Interviewer: What is the target?

Designer: A protein with an Mrr domain, of the type IV restriction endonuclease family, possibly shown here only in part. The site combines two helices, a short strand and nearby loops, with hydrophobic patches bordered by charges.

Interviewer: The target sequence is: MVYDLARVAELLHQRNTIDEQITQIIKRPVASGHLGEWIAAWVFDIELETSASTAAVDGRFLTGKLQGRTVNIKWYLKREGLLDMTTADVPDYYLVMTGPAGPAASSRGGSRLWRIDNVYLFDARQLLSDQLARGVKVGVASSVPQSWWKAAEIYPTANDAVLAVSREQAAMLALFRPR

The starting minibinder, 67 residues long, is: MTRDERRDENQARRLLRRPMAPLVEEIIAAGGTIDDVAAAFAEPDFQRKLQRLEDDFLREQRRRRRR

Co-folded model of the target and the binder:
């Protein structure tokens, strides 16, 4: 009982030390957005944008069939079926990395693990058109059907040849799987 | 961080991918799996090699911009 407060304080100090080490590597504060952009840039050969005027565009693909196409990068620590979308300055693609599927019922007080279980690639303009056809309000936390997530999956199961995940890329993503 | 520094970091990441491809081919040819490749990427010696390459590249780019 008497050690609970001191134990939590010590664990937070250890966490702060780890976060600082990560910050030194990615050159940005630790947050799923910054870390997801850094990881995706590495894995998918994306040149990250730095201007606030490109807030809906995180970067551009440097190589491959998508070379030059714009992308907005998401990392959700749980795949809850929701996607943050924009109707202004729509990117060419959403590249979405997720942790495990499941409801967010325990997320209010539970820890969220930093892991990548799946990667999805959505044609952003087609997705917007399809969402509007469903009558879904597009914006923060827009609902996307499970079948559309399955159709957009590029890792670990490749369902579209537009962006084929190479063995090299799959091995990089595997670094972030649970052990 | 400046626009030039971010461009240098993007270029460094592309440079650092070059040693990865032959390692993937070597492991797969020996009958290894994607998990074996991931383990090889995580090896401290390989990570140190990548870190040295990145540090040398970024240091040289900063020197060139100040001349």
């Amino acid at each position: 009982m008497v050690y609970d407060l001191a134990r939590v304080a010590e664990l937070l100090h250890q966490r702060n030390t780890i976060d600082e080490q990560i910050t030194q590597i990615i050159k940005r504060p630790v947050a799923s957005g910054h870390l997801g952009e850094w990881i995706a840039a590495w894995v998918f050969d994306i040149e990250l944008e730095t201007s606030a005027s490109t807030a809906a565009v995180d970067g551009r693909f440097l190589t491959g069939k998508l070379q030059g196409r714009t992308v907005n990068i998401k990392w959700y620590l749980k795949r809850e079926g929701l996607l943050d979308m924009t109707t202004a300055d729509v990117p060419d693609y959403y590249l979405v990395m997720t942790g495990p599927a499941g409801p967010a019922a325990s997320s209010r007080g539970g820890s969220r693990l930093w892991r990548i279980d799946n990667v999805y690639l959505f044609d952003a303009r087609q997705l917007l058109s399809d969402q509007l056809a469903r009558g879904v309000k597009v914006g923060v936390a827009s609902s996307v059907p499970q079948s559309w997530w399955k159709a957009a999956e590029i890792y670990p199961t490749a369902n579209d040849a537009v962006l084929a995940v190479s063995r090299e890329q799959a091995a990089m993503l595997a670094l972030f799987r649970p052990r | 961080m400046t626009r030039d520094e971010r461009r240098d970091e993007n270029q460094a990441r592309r440079l650092l991918r070059r040693p990865m491809a032959p390692l993937v081919e070597e492991i797969i040819a020996a009958g290894g799996t994607i998990d074996d490749v991931a383990a090889a990427f995580a090896e401290p010696d390989f990570q140190r090699k990548l870190q040295r390459l990145e540090d040398d590249f970024l240091r040289e780019q900063r020197r060139r911009r100040r001349r």

How much is known about this pair?

Designer: Every structure and outcome here is a computed prediction, not an assay measurement. The binder's first helix runs past the target's E47, W42 and E168, and its second covers target A171 and L175.

Interviewer: The first trial makes R14Y and A21D in the binder's first helix. R14 rests against target L62, and A21 grazes target E168. What happens?

Designer: Predicted affinity falls sharply, and the binder has no reliable placement. An aspartate might be repelled by E168, but the two mutations are not tested separately.

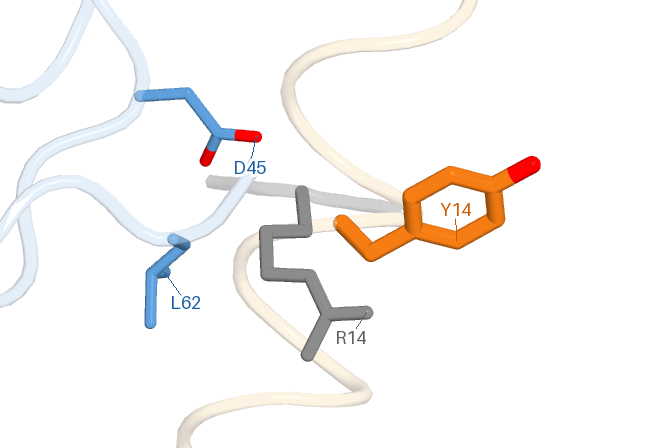
R14Y overlaid on the earlier pose near D45 and L62, with the old side chain gray, the new one orange and target residues blue. Throughout, dashed lines are the polar contacts of just the one model drawn; some don't hold up in repeat predictions, and the text doesn't count them.

Interviewer: What about R13Y? This arginine lies against the target's A41 and W42 and hydrogen-bonds to its I46 backbone.

Designer: It is predicted to be strongly deleterious, leaving the pose uncertain. A rigid ring probably cannot follow arginine's flexible path across W42 to the backbone.

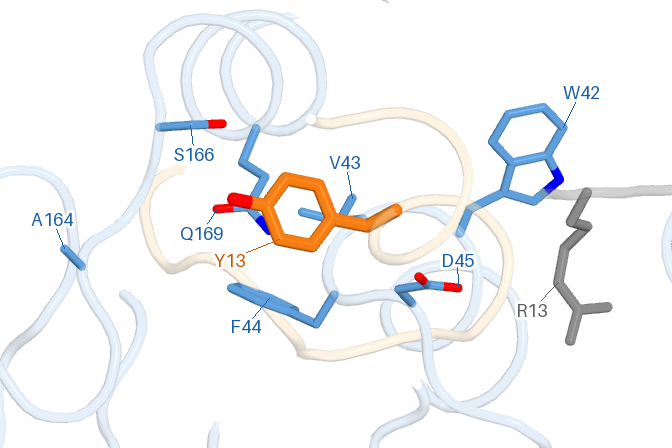
R13Y overlaid on the earlier pose, near target W42, V43 and D45.

Interviewer: Next is R17N. R17 leans on target W42, hydrogen-bonds to the backbone of W42 and V43, and forms a salt bridge with E168.

Designer: Predicted binding is reduced, with no dependable pose. Asparagine is short and neutral, so it likely lacks both the reach and the charge used here.

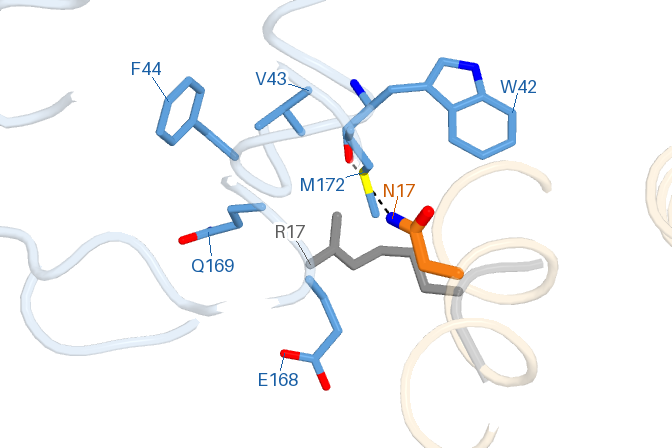
R17N with target W42, V43, E168 and M172.

Interviewer: And L16F with I34A? L16 touches target W42, while I34, in the second helix, meets target R167, A170 and A171.

Designer: The modelled interaction gets much weaker, and the arrangement is doubtful. Phenylalanine may crowd W42, or alanine may leave a gap under the second helix.

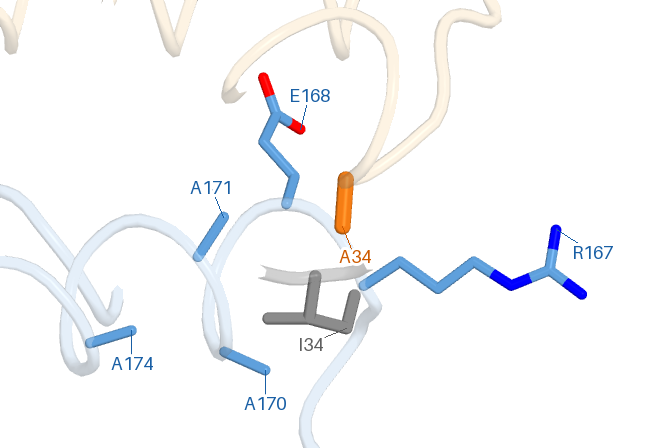
I34A overlaid on the earlier pose, near target R167, A170 and A171.

Interviewer: Now R14N, V24F and A38K together. On the target, R14 contacts L62, V24 contacts E168, and A38 sits against A171 and L175.

Designer: Predicted affinity is far lower, without a trustworthy pose. Any of them could be responsible, though a long, charged lysine seems poorly suited to the nonpolar spot that A38 fills.

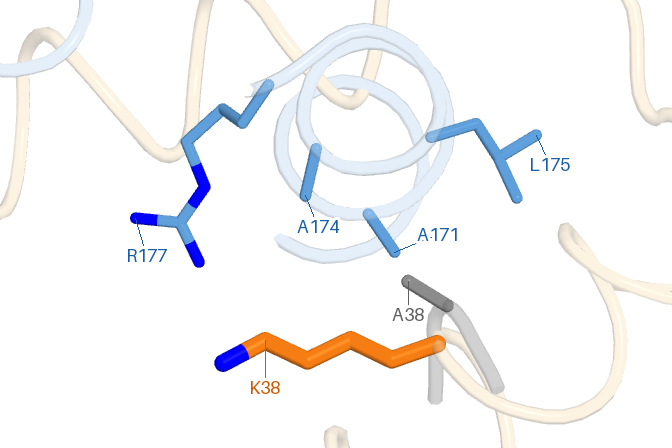
A38K overlaid on the earlier pose, near target A171, A174 and L175.

Interviewer: How do M20K and I34K fare? M20 lies among the target's W42, E168 and M172, and I34 by its R167, A170 and A171.

Designer: Predicted binding is greatly reduced, and the binder's position is unresolved. Both mutations put charge where hydrophobic side chains cover the target, which is probably costly.

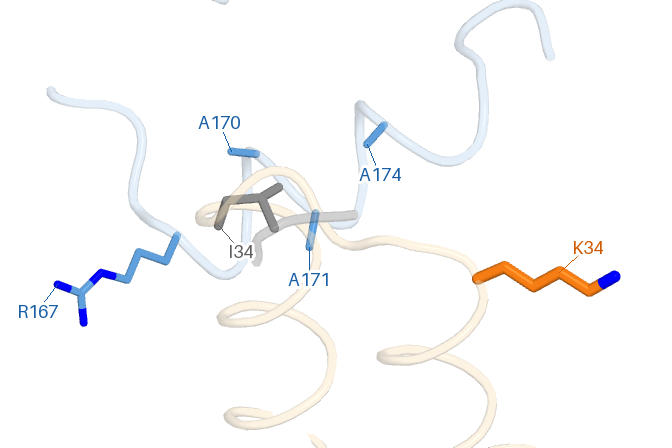
I34K overlaid on the earlier pose, near target R167, A170 and A171.

Interviewer: Take L16F, R17K and I28F. L16 touches target W42, R17 bonds to the backbone there and to E168, and I28 rests on target R167.

Designer: The set is predicted to be highly deleterious, again with no credible pose. Lysine keeps the charge but lacks arginine's broad hydrogen-bonding group. The added rings could also be at fault.

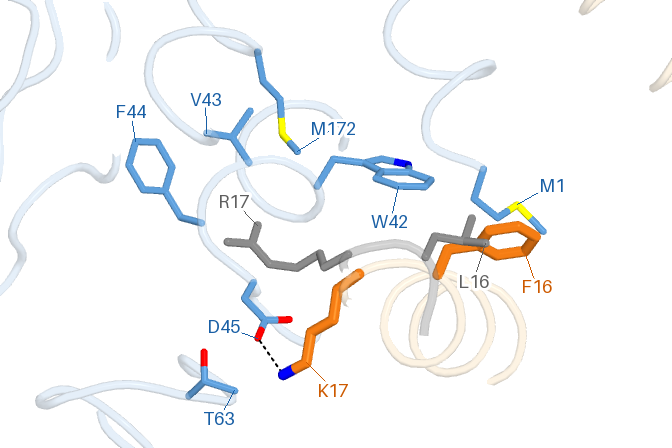
R17K and L16F with target W42, V43, D45 and M172.

Interviewer: What does V24A do? That first-helix valine sits against target E168.

Designer: Predicted affinity rises sharply, and this becomes the current lead. Alanine still touches E168, while binder R17 gains contact and a salt bridge with target D45. Removing a branched side chain may let the helix settle closer.

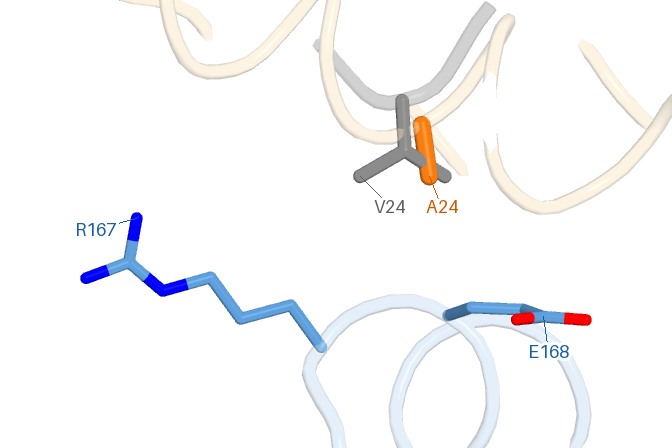
V24A with target R167 and E168.

Interviewer: On that background come R14T and R17G. R14 touches target L62, and R17 engages target W42, V43 and D45.

Designer: The modelled interaction becomes far weaker, with no secure placement. Glycine removes the whole R17 side chain, and both replacements tend to destabilize helices, so the cause may be mixed.

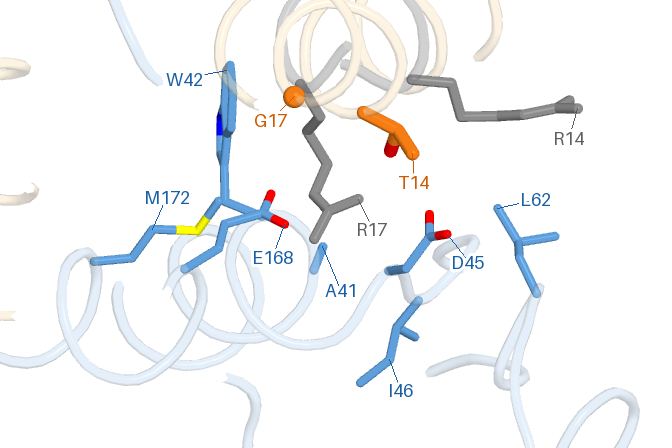
R17G and R14T overlaid on the earlier pose, near target W42, D45 and L62.

Interviewer: Then N10D, R13N and R14N. N10 meets target E47 and hydrogen-bonds to the L48 backbone, R13 engages target A41, W42 and I46, and R14 touches L62.

Designer: Predicted affinity drops steeply, and the pose is in doubt. Losing two positive charges and adding a negative one probably suits the target's acidic D45 and E47 badly.

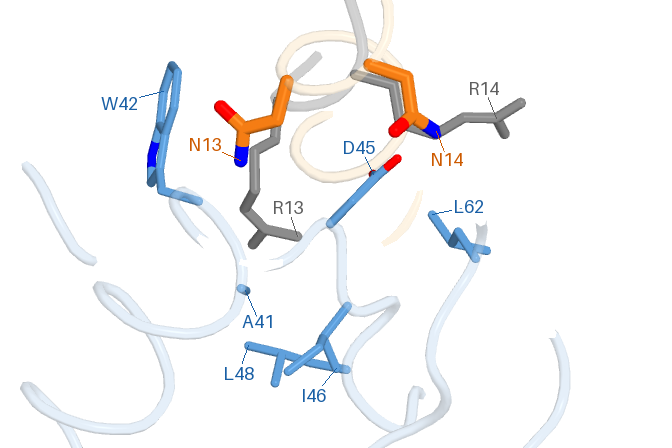
R13N and R14N overlaid on the earlier pose, near target W42, D45, I46 and L62.

Interviewer: What of N10M, L16W and M20R? N10 contacts target E47 and L48, L16 contacts W42, and M20 contacts W42 and M172.

Designer: Predicted binding is much reduced, and no convincing pose emerges. Methionine gives up a hydrogen-bonding side chain, while added bulk and charge may disturb the fit around W42. Their shares cannot be separated.

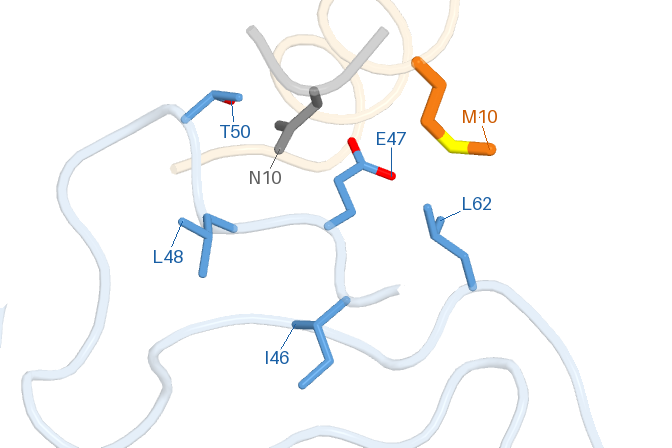
N10M overlaid on the earlier pose, near target E47, L48 and L62.

Interviewer: Consider N10Y, V37A and K49Y. N10 again has target E47 and L48, V37 rests on target A171, and K49, in the third helix, has no lasting target contact.

Designer: The combination is predicted to be beneficial and becomes the current lead. Y10 keeps the E47 contact and L48 backbone bond and also reaches L62. A37 only brushes A171, and Y49 stays off the interface. Binder R13 gains bonds to target D45 and the A41 backbone, and R17 gains contact with M172. Tyrosine's reach is a plausible contributor, but it is not isolated.

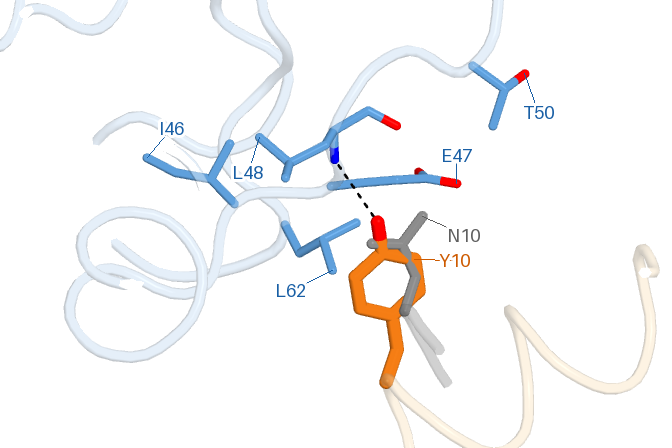
N10Y with target E47, L48 and L62.

Interviewer: Next, R14K and A42F. R14 now forms a salt bridge with target D45, and binder A42, in the second helix, skims target A6 and L175.

Designer: Predicted affinity is much lower. F42 lies against L175, but K14 hardly reaches D45. Binder Y10 loses its L48 backbone bond, A38 loses L175, and Q47 loses target A6. The ring may wedge the partners apart, or lysine may hold D45 poorly.

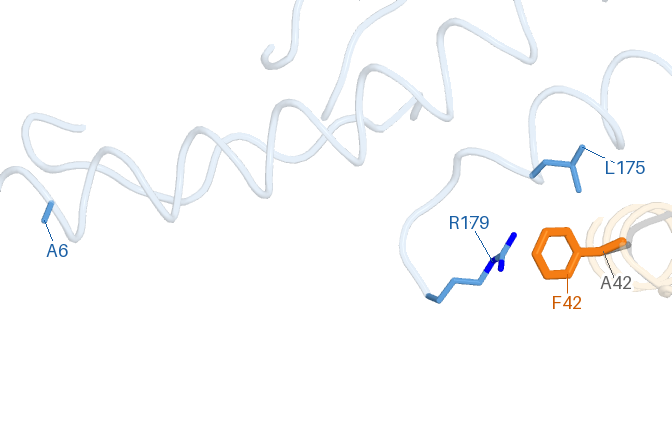
A42F with target A6, L175 and R179.

Interviewer: And R6Q with A37P? R6 touches target T50, and A37 lightly touches target A171.

Designer: The modelled interaction gets considerably weaker, with the placement unclear. Proline likely distorts the second helix, although the lost arginine may matter too.

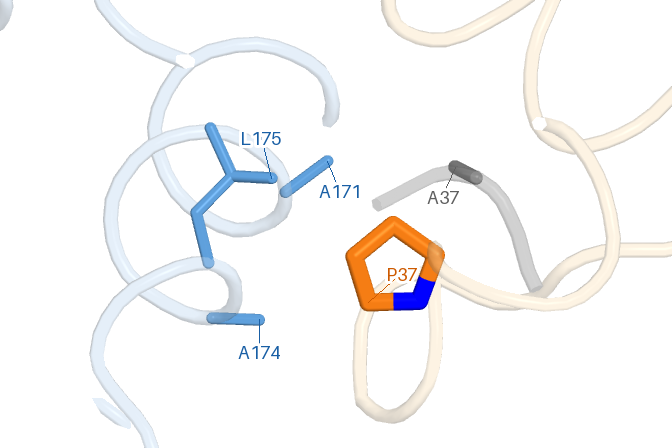
A37P overlaid on the earlier pose, near target A171, A174 and L175.

Interviewer: How about Q11A and E25D, in the first helix? Q11 has no persistent target contact. E25 forms a salt bridge with target R167 but lies near the like-charged E168.

Designer: Predicted binding is improved, giving a new current lead. D25 keeps the salt bridge without that close approach to E168, and binder A24 gains contact with R167. A11 remains off the interface. Less repulsion may help, as may alanine's preference for helices. However, R13 loses its bonds to target A41, D45 and I46, so the contacts explain the gain only partly.

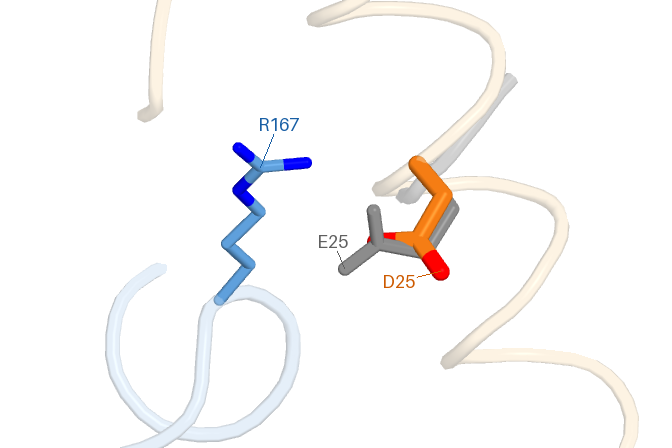
E25D with target R167.

Interviewer: Now Y10D, I34L and A38L. On the target, Y10 engages E47, L48 and L62, I34 covers A170 and A171, and A38 meets A171, A174 and L175.

Designer: Predicted affinity falls a long way, and the pose is unreliable. Aspartate may repel E47, and the leucines may fit poorly against the target helix, especially in a space that alanine already fills.

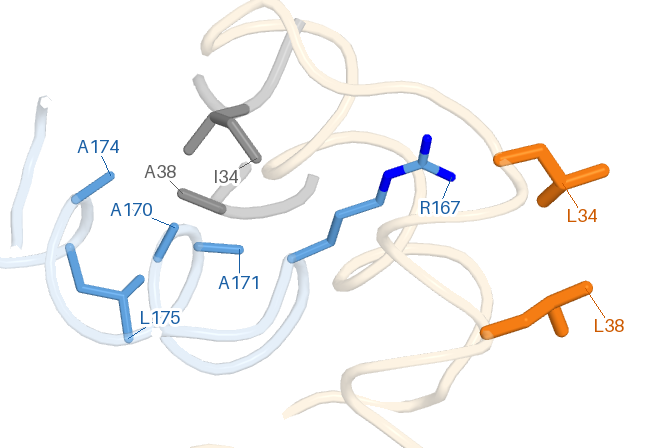
A38L and I34L overlaid on the earlier pose, near target A170, A171, A174 and L175.

Interviewer: What about Y10F alone? The tyrosine touches target E47 and L62 and hydrogen-bonds to the L48 backbone.

Designer: It is predicted to be deleterious. F10 keeps E47 but loses both L62 and the backbone bond. Since only the hydroxyl is removed, that group probably anchors the ring.

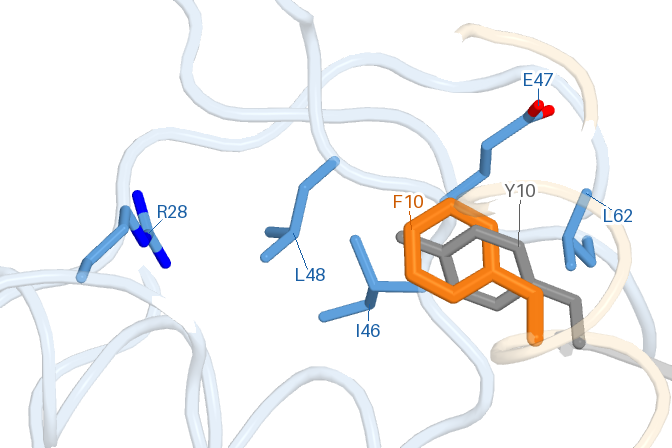
Y10F with target E47, L48 and L62.

Interviewer: Which design comes out best overall?

Designer: The one carrying V24A, N10Y, V37A, K49Y, Q11A and E25D. Its predicted affinity is far higher than the starting design's, and its interface is modelled with confidence.

Its sequence is: MTRDERRDEYAARRLLRRPMAPLADEIIAAGGTIDDAAAAFAEPDFQRYLQRLEDDFLREQRRRRRR

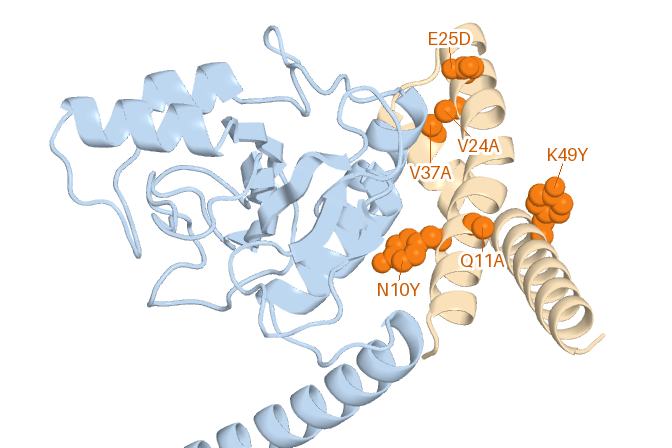
The final complex, with the target pale blue, the binder pale orange and side chains that differ from the start as orange spheres.

Interviewer: So what does this target want from a binder?

Designer: The predictions favor arginines along its acidic edge: binder R14 and R17 pair with target D45, and R6 with E47. Binder R13, L16, R17 and M20 cover target W42, with M20 and F41 against M172. Position 10 favors tyrosine, whose ring and hydroxyl appear to serve both packing and backbone bonding.

Facing the target helix from R167 to L175, they favor a close fit, with alanine at binder 24 and 38 and isoleucine at 28 and 34. The binder's D25 and D35 pair with target R167 and R177.

They disfavor tyrosine at 13, asparagine at 17 and phenylalanine at 10. From combined mutations, and so less certainly, they also argue against extra bulk at 16, 38 or 42, charge at 20, 34 or 38, acids at 10 or 21, and proline in the second helix.